An exposed β-strand beside a helix poses a mixed chemical problem: backbone groups need hydrogen-bond partners, hydrophobic side chains need cover, and nearby charges need water or a countercharge. The CI repressor from Enterobacteriaceae offered such a site to a nanobody.

Target sequence, possibly a single domain: MAGLQHTQTPPKYQYRFTALDRADSQAKPCKIIVEATSEHEARKVLAAHYILSLAAVLPIQEVRHA

Starting nanobody: EVQLVESGGGLVQPGGSLRLSCAASGFTSSLLYESWVRQAPGKGLEWVATIYIRRGTTDYVDSVKGRFTISRDNAKKSLYLQMNSLRAEDTAVYYCAALYRSPDDPDWLRYYRGQGTLVTVSS

The predicted pose of the binder on its target:
Amino acid sequence: MAGLQHTQTPPKYQYRFTALDRADSQAKPCKIIVEATSEHEARKVLAAHYILSLAAVLPIQEVRHA
Amino acid sequence: EVQLVESGGGLVQPGGSLRLSCAASGFTSSLLYESWVRQAPGKGLEWVATIYIRRGTTDYVDSVKGRFTISRDNAKKSLYLQMNSLRAEDTAVYYCAALYRSPDDPDWLRYYRGQGTLVTVSS
Repeated sequence: MAGLQHTQTPPKYQYRFTALDRADSQAKPCKIIVEATSEHEARKVLAAHYILSLAAVLPIQEVRHA
Repeated sequence: EVQLVESGGGLVQPGGSLRLSCAASGFTSSLLYESWVRQAPGKGLEWVATIYIRRGTTDYVDSVKGRFTISRDNAKKSLYLQMNSLRAEDTAVYYCAALYRSPDDPDWLRYYRGQGTLVTVSS
């Protein structure tokens, strides 16, 4: 993915979760990747639908057009 | 990859109505659900509504139940949010978001959020 630019944005991280579907307690755990500025932000979007266990946090570096 | 473009935001009076649209492109056949989330000025993100693509069922945050309706036109690959009886506290940037399975990494789902459309409810 190239060409998109962000100016004056907070740093983003890739948050990797193991997730259980709240609507189906019989569902197998799944793995979800979210790009967000904080763990709280990442969890907030998904928590309505999933029970989340954080598996990893990776820093993200974006290519900028200069 | 999935691209999401929101539109339909604007200035509206309290009690008014507005319809937001979100156009999706890319790998939409792997789409599991689409949602609307919003961020009021100086606040964090708040989930608003979700439509589950395969089942077609919908869910809403309590504060918008009976006023907002999420829907999808599968032929146009478009998500909508019909907002009625708008209140000042509905003022926010509204984002559409999607959860999908990447064909390149089938063990992982990806969450993607668009750039947002501003809704201002003010007299």

All structures and outcomes here were computed, and none was tested experimentally. Mutations were made only in the binder, and numbering is sequential along each chain, not by an antibody scheme.

## Mutant 1

R101->E and W108->L changed CDR3 of the starting design, which had no reliable placement on the target and thus no assignable contacts. The pair was predicted to be neutral. The binding mode stayed undefined, and the start remained the current lead.

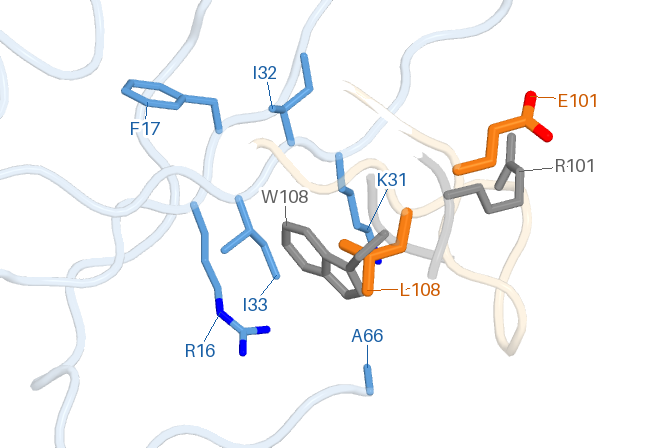
R101->E and W108->L near target R16, K31 and I33, with old side chains gray, new ones orange and target residues blue. Here and below, any dashes link polar atoms that lie close in one sampled model; a bond that most other predictions lack is treated as absent in the text.

## Mutant 2

T50->H in CDR2 came with D107->Q in CDR3, neither position having known partners. Predicted affinity was about the same. No dependable complex emerged to interpret, and neither mutation was kept.

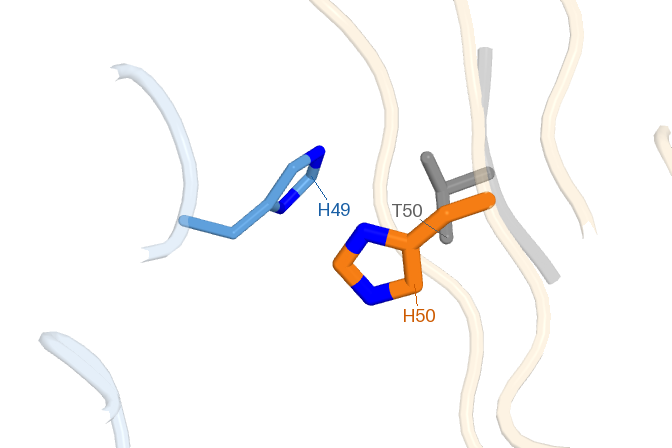
T50->H beside target H49.

## Mutant 3

L109->I shifted the branch point of a CDR3 side chain whose contacts were unknown. The mutant was equivalent by the score and was set aside, its placement still uncertain.

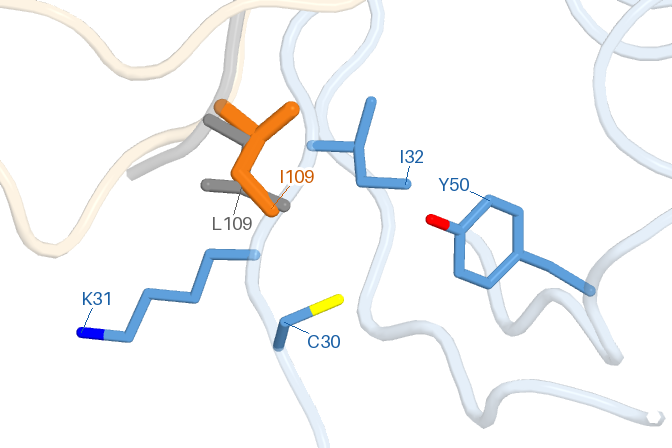
L109->I with target C30, K31, I32 and Y50.

## Mutant 4

Y33->L replaced a CDR1 aromatic that had no assignable partner. Predicted affinity was higher, and this became the current lead. The nanobody now adopted a defined position, with CDR3 along the target strand. Binder L33 only grazed target Y50, so removing an obstructive ring may have mattered more than adding a contact.

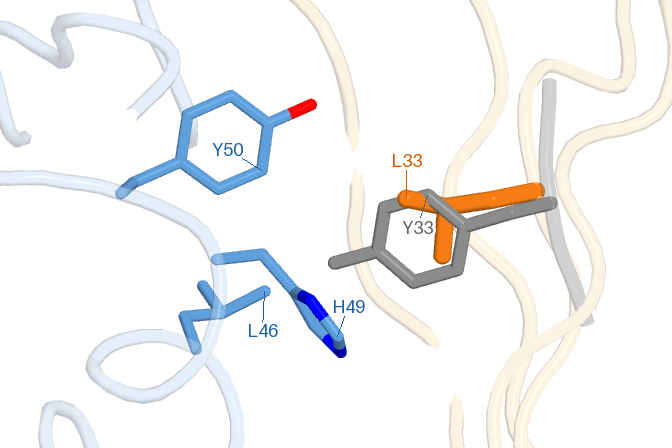
Y33->L near target L46, H49 and Y50.

## Mutant 5

L33->V shortened the residue grazing target Y50, while W108->E replaced an indole lying against target R16, K31, I32 and I33. The modelled interface deteriorated, and the placement became unreliable again. Lost indole packing was a plausible cause, though the valine could have contributed.

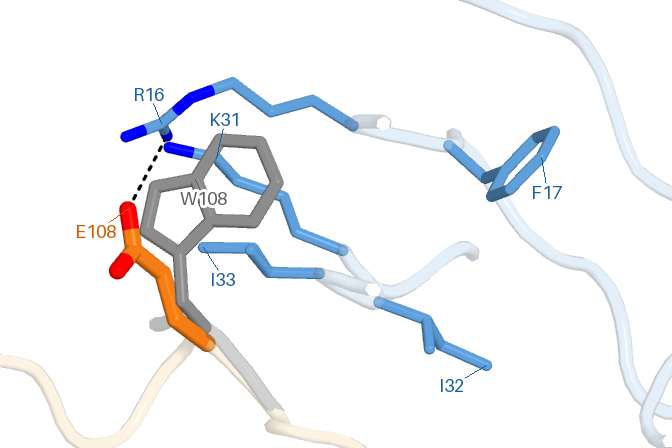
W108->E with target R16, K31, I32 and I33.

## Mutant 6

W108->L alone removed the same ring from target R16 and the strand. It was predicted to be deleterious. No clear binding mode survived, suggesting that this lead relied on the broad indole surface to seat CDR3.

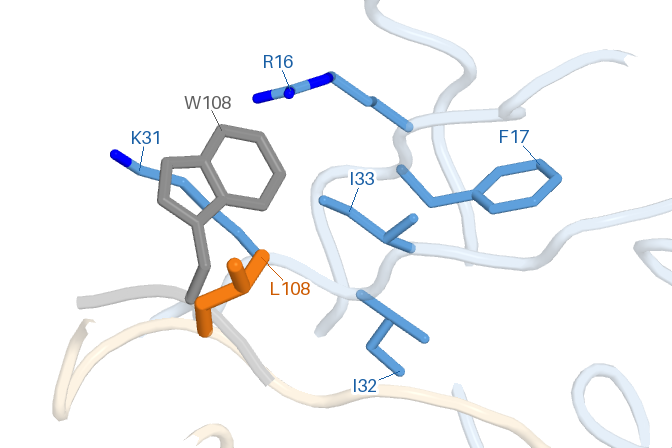
W108->L with target R16, K31, I32 and I33.

## Mutant 7

W108->L was paired with R110->H, changing two residues that both touched target I33. The mutant was inferior by the score and could not be placed with confidence. Losing the indole may have sufficed, so the effect of histidine remained unknown.

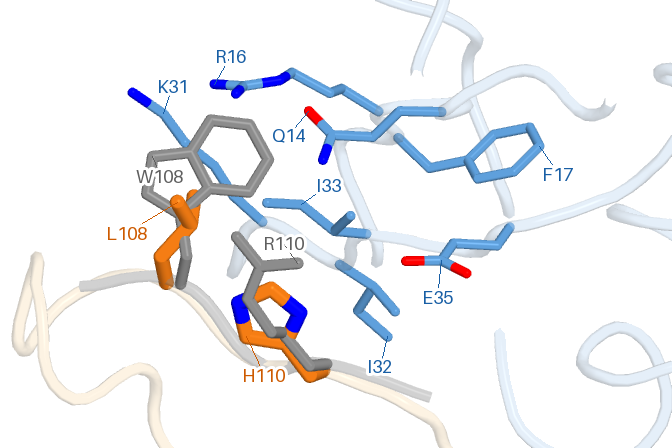
W108->L and R110->H near target R16, I33 and E35.

## Mutant 8

L109->D altered a residue that rested on target C30 and I32 and formed backbone hydrogen bonds with target K31 and I33. Predicted affinity was lower, and the defined placement disappeared. Aspartate could offer the same backbone groups, but burying its charge against nonpolar side chains was probably too costly.

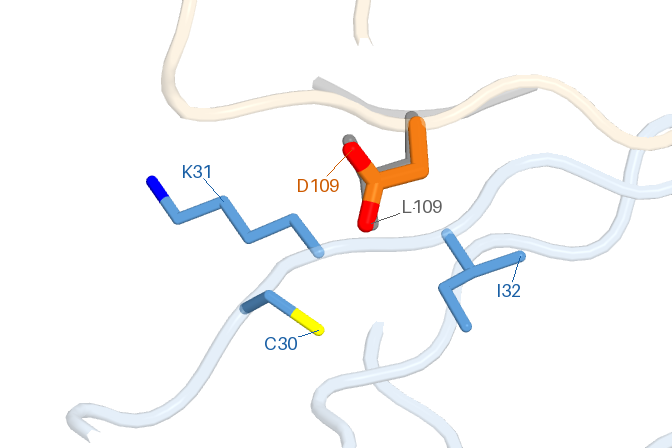
L109->D against target C30, K31 and I32.

## Mutant 9

Y52->R replaced a CDR2 tyrosine that lay against target H49 and hydrogen-bonded to it. The modelled interface improved, and the mutation joined L33 in the current lead. Binder R52 formed a salt bridge with target D21, while binder R55 lost its own bridge to that residue. Position 52 may have offered a better approach to the carboxylate.

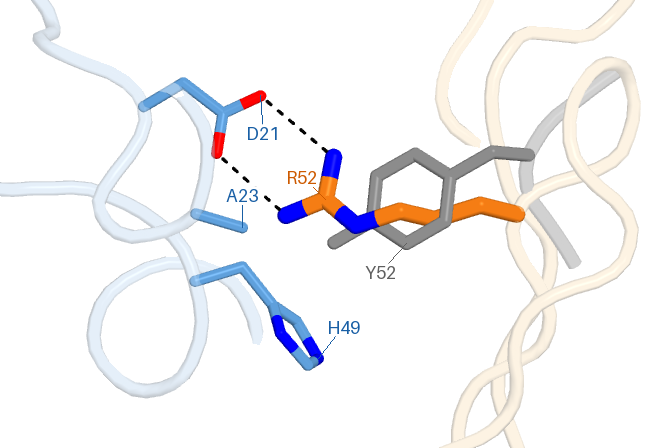
Y52->R with target D21, A23 and H49.

## Mutant 10

L99->M changed a CDR3 residue touching target I32 and Y50, and R110->L changed one that contacted target I33 and paired with target E35. Together they were predicted to be deleterious. Both new side chains retained the packing partners, but the salt bridge vanished. That loss was a likely cause, although the flexibility of methionine could also have carried a cost.

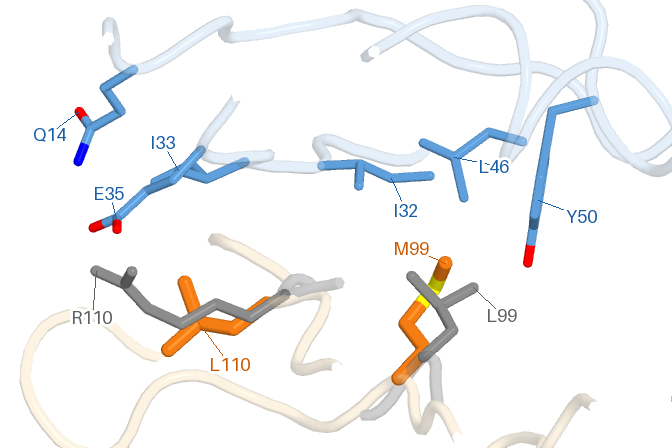
L99->M and R110->L near target I32, I33, E35 and Y50.

## Mutant 11

L33->F enlarged the residue skimming target Y50, and R52->K replaced the partner of target D21. Predicted affinity fell. Binder F33 lay against target H49 and Y50, but K52 held no persistent contact. Lysine perhaps lacked the reach and hydrogen-bond geometry of arginine, and a ring at binder position 33 may again have been awkward.

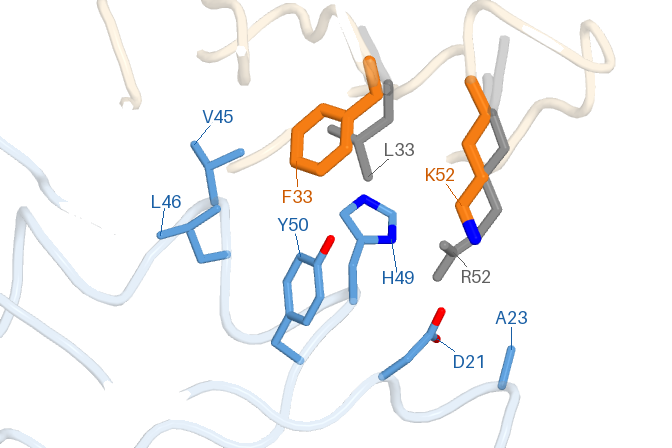
L33->F and R52->K near target D21, H49 and Y50.

## Mutant 12

R55->Y changed a CDR2 residue that brushed target A23, while L99->E replaced the leucine against target I32 and Y50. The modelled interface deteriorated sharply. Binder Y55 found no stable partner, and E99 hydrogen-bonded to target Y50 but left I32. Binder L45 also lost a backbone hydrogen bond to target K44. Desolvating a carboxylate in a hydrophobic patch was the likeliest penalty, though the mutations were not separated.

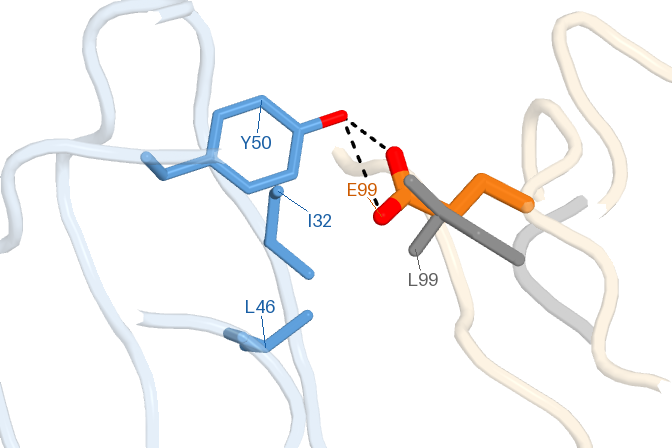
L99->E among target I32, L46 and Y50.

## Mutant 13

T50->A removed a hydroxyl bonded to target H49, and Y111->L replaced a CDR3 ring lying on target V34, V45 and L46. This mutant was superior by the score and became the current lead. Binder A50 still touched target H49, and L111 preserved both the packing and the backbone hydrogen bond to target I33. Binder L33 and R55 gained contacts with target H49 and D24, respectively. Leucine may have fitted better between strand and helix, but neither mutation was tested alone.

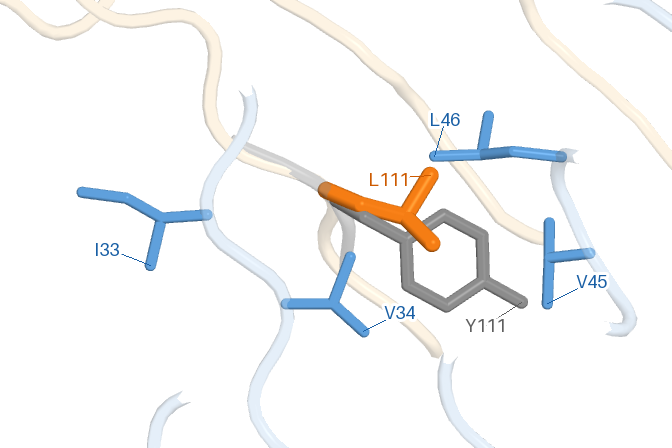
Y111->L with target I33, V34, V45 and L46.

## Mutant 14

L99->Y put a ring where leucine had met target I32 and Y50. The mutation was predicted to be deleterious. Tyrosine touched target I32 and L46, and despite gains elsewhere, binder V37, L45 and L109 lost their packing against target V45, K44 and C30, respectively. The added bulk probably shifted the nanobody on its site.

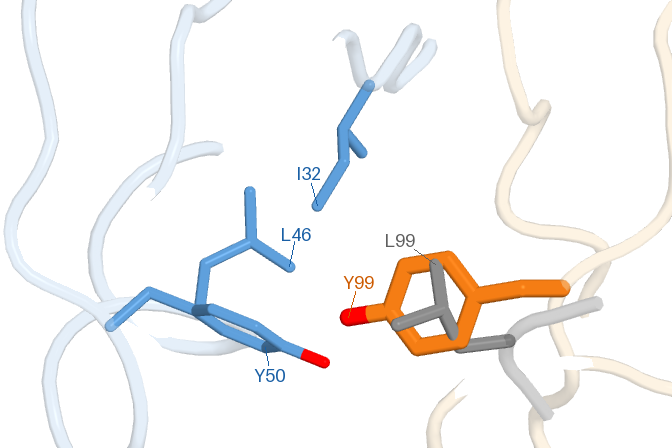
L99->Y among target I32, L46 and Y50.

## Mutant 15

R55->K changed a residue now salt-bridged to target D24, and L111->T changed the leucine covering target V34, V45 and L46. Lower predicted affinity followed. Binder K55 had no lasting partner, while T111 kept its backbone bond but packed only against target L46. Both the lost ion pair and the thinner hydrophobic cover could have contributed.

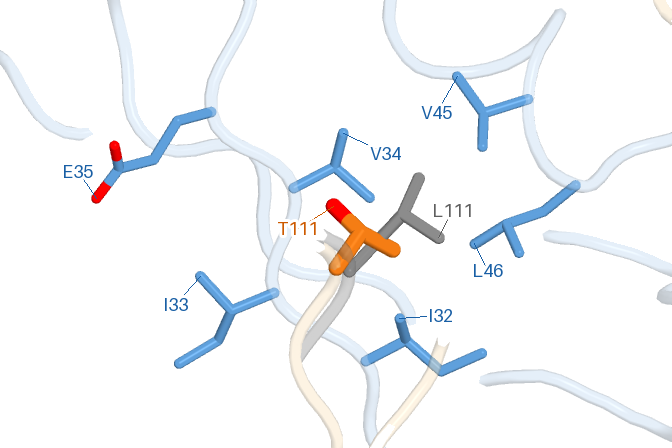
L111->T with target I33, V34, V45 and L46.

## Mutant 16

A50->L enlarged the residue beside target H49, and W108->E removed the indole from target R16, K31, I32 and I33. The combination was predicted to be neutral, so the current lead stood. Binder L50 still touched target H49, while E108 contacted target I33 and formed a salt bridge with R16. Unlike mutant 5, this design held its place without the indole, perhaps because the rest of the interface gave more support.

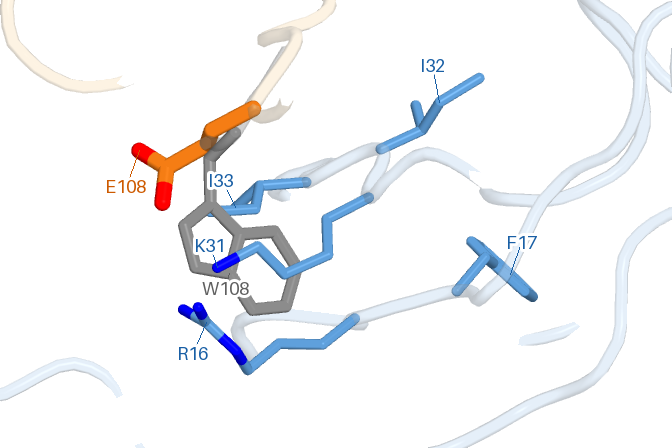
W108->E near target R16, K31 and I33.

## Mutant 17

A50->T restored threonine beside target H49, and W108->L trimmed the side chain spanning target R16 and the strand. The pair was predicted to be beneficial and was kept. Binder T50 regained its hydrogen bond, and L108 rested on target K31 and I33. Binder D107 gained a backbone hydrogen bond with target K31 and binder L99 reached target L46, although binder R55 released target D24. A smaller residue at 108 may have allowed longer strand pairing, but its share could not be separated from that of threonine.

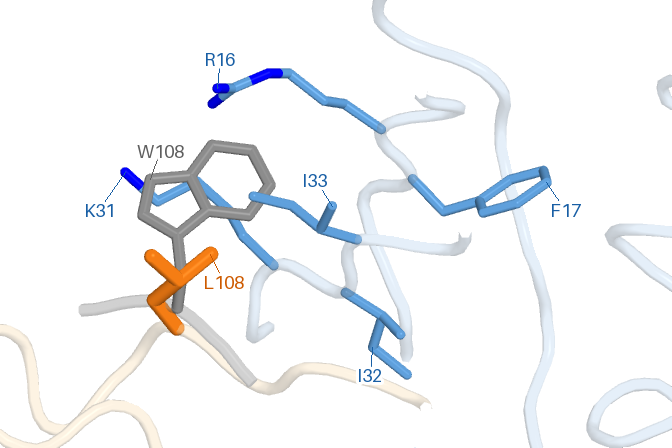
W108->L near target R16, K31 and I33.

## What the predictions favored

Mutant 17 was the best design, far superior to the start by the score, although its interface was modelled with only moderate confidence. It carried Y33->L, Y52->R, W108->L and Y111->L.

Final nanobody: EVQLVESGGGLVQPGGSLRLSCAASGFTSSLLLESWVRQAPGKGLEWVATIRIRRGTTDYVDSVKGRFTISRDNAKKSLYLQMNSLRAEDTAVYYCAALYRSPDDPDLLRLYRGQGTLVTVSS

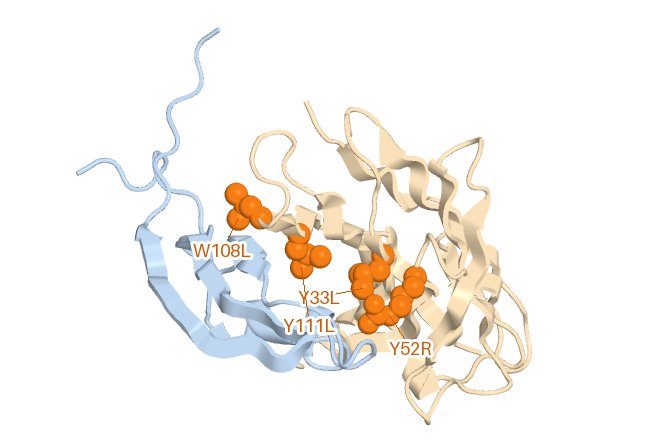
The final complex, with the target pale blue, the binder pale orange and side chains that differ from the start as orange spheres.

The predictions favored a CDR3 whose backbone, at binder positions 107, 109 and 111, paired with target K31 and I33. Leucines at binder 99, 109 and 111 covered the hydrophobic surface formed by target I32, V34, V45, L46 and Y50. The binder's framework residues V37, L45 and W47 extended that cover over the helix and adjoining loop.

Polar partners surrounded this core. The preferred binder had arginine at 52 for target D21 and threonine at 50 for target H49, though position 50 appeared tolerant. Binder D105 and R113 paired with target K31 and E41, respectively.

The predictions disfavored carboxylates at binder 99 and 109 and aromatic rings at 33 and 99. Designs with threonine at 111, lysine at 52 or 55, or a replacement for R110 also fared worse, but these changes, like glutamate at 99, were seen only in double mutants. Position 108 depended on context: leucine was predicted to be deleterious in an early lead yet belonged to the best design, so a rejected mutation could merit another test once the surrounding interface had changed.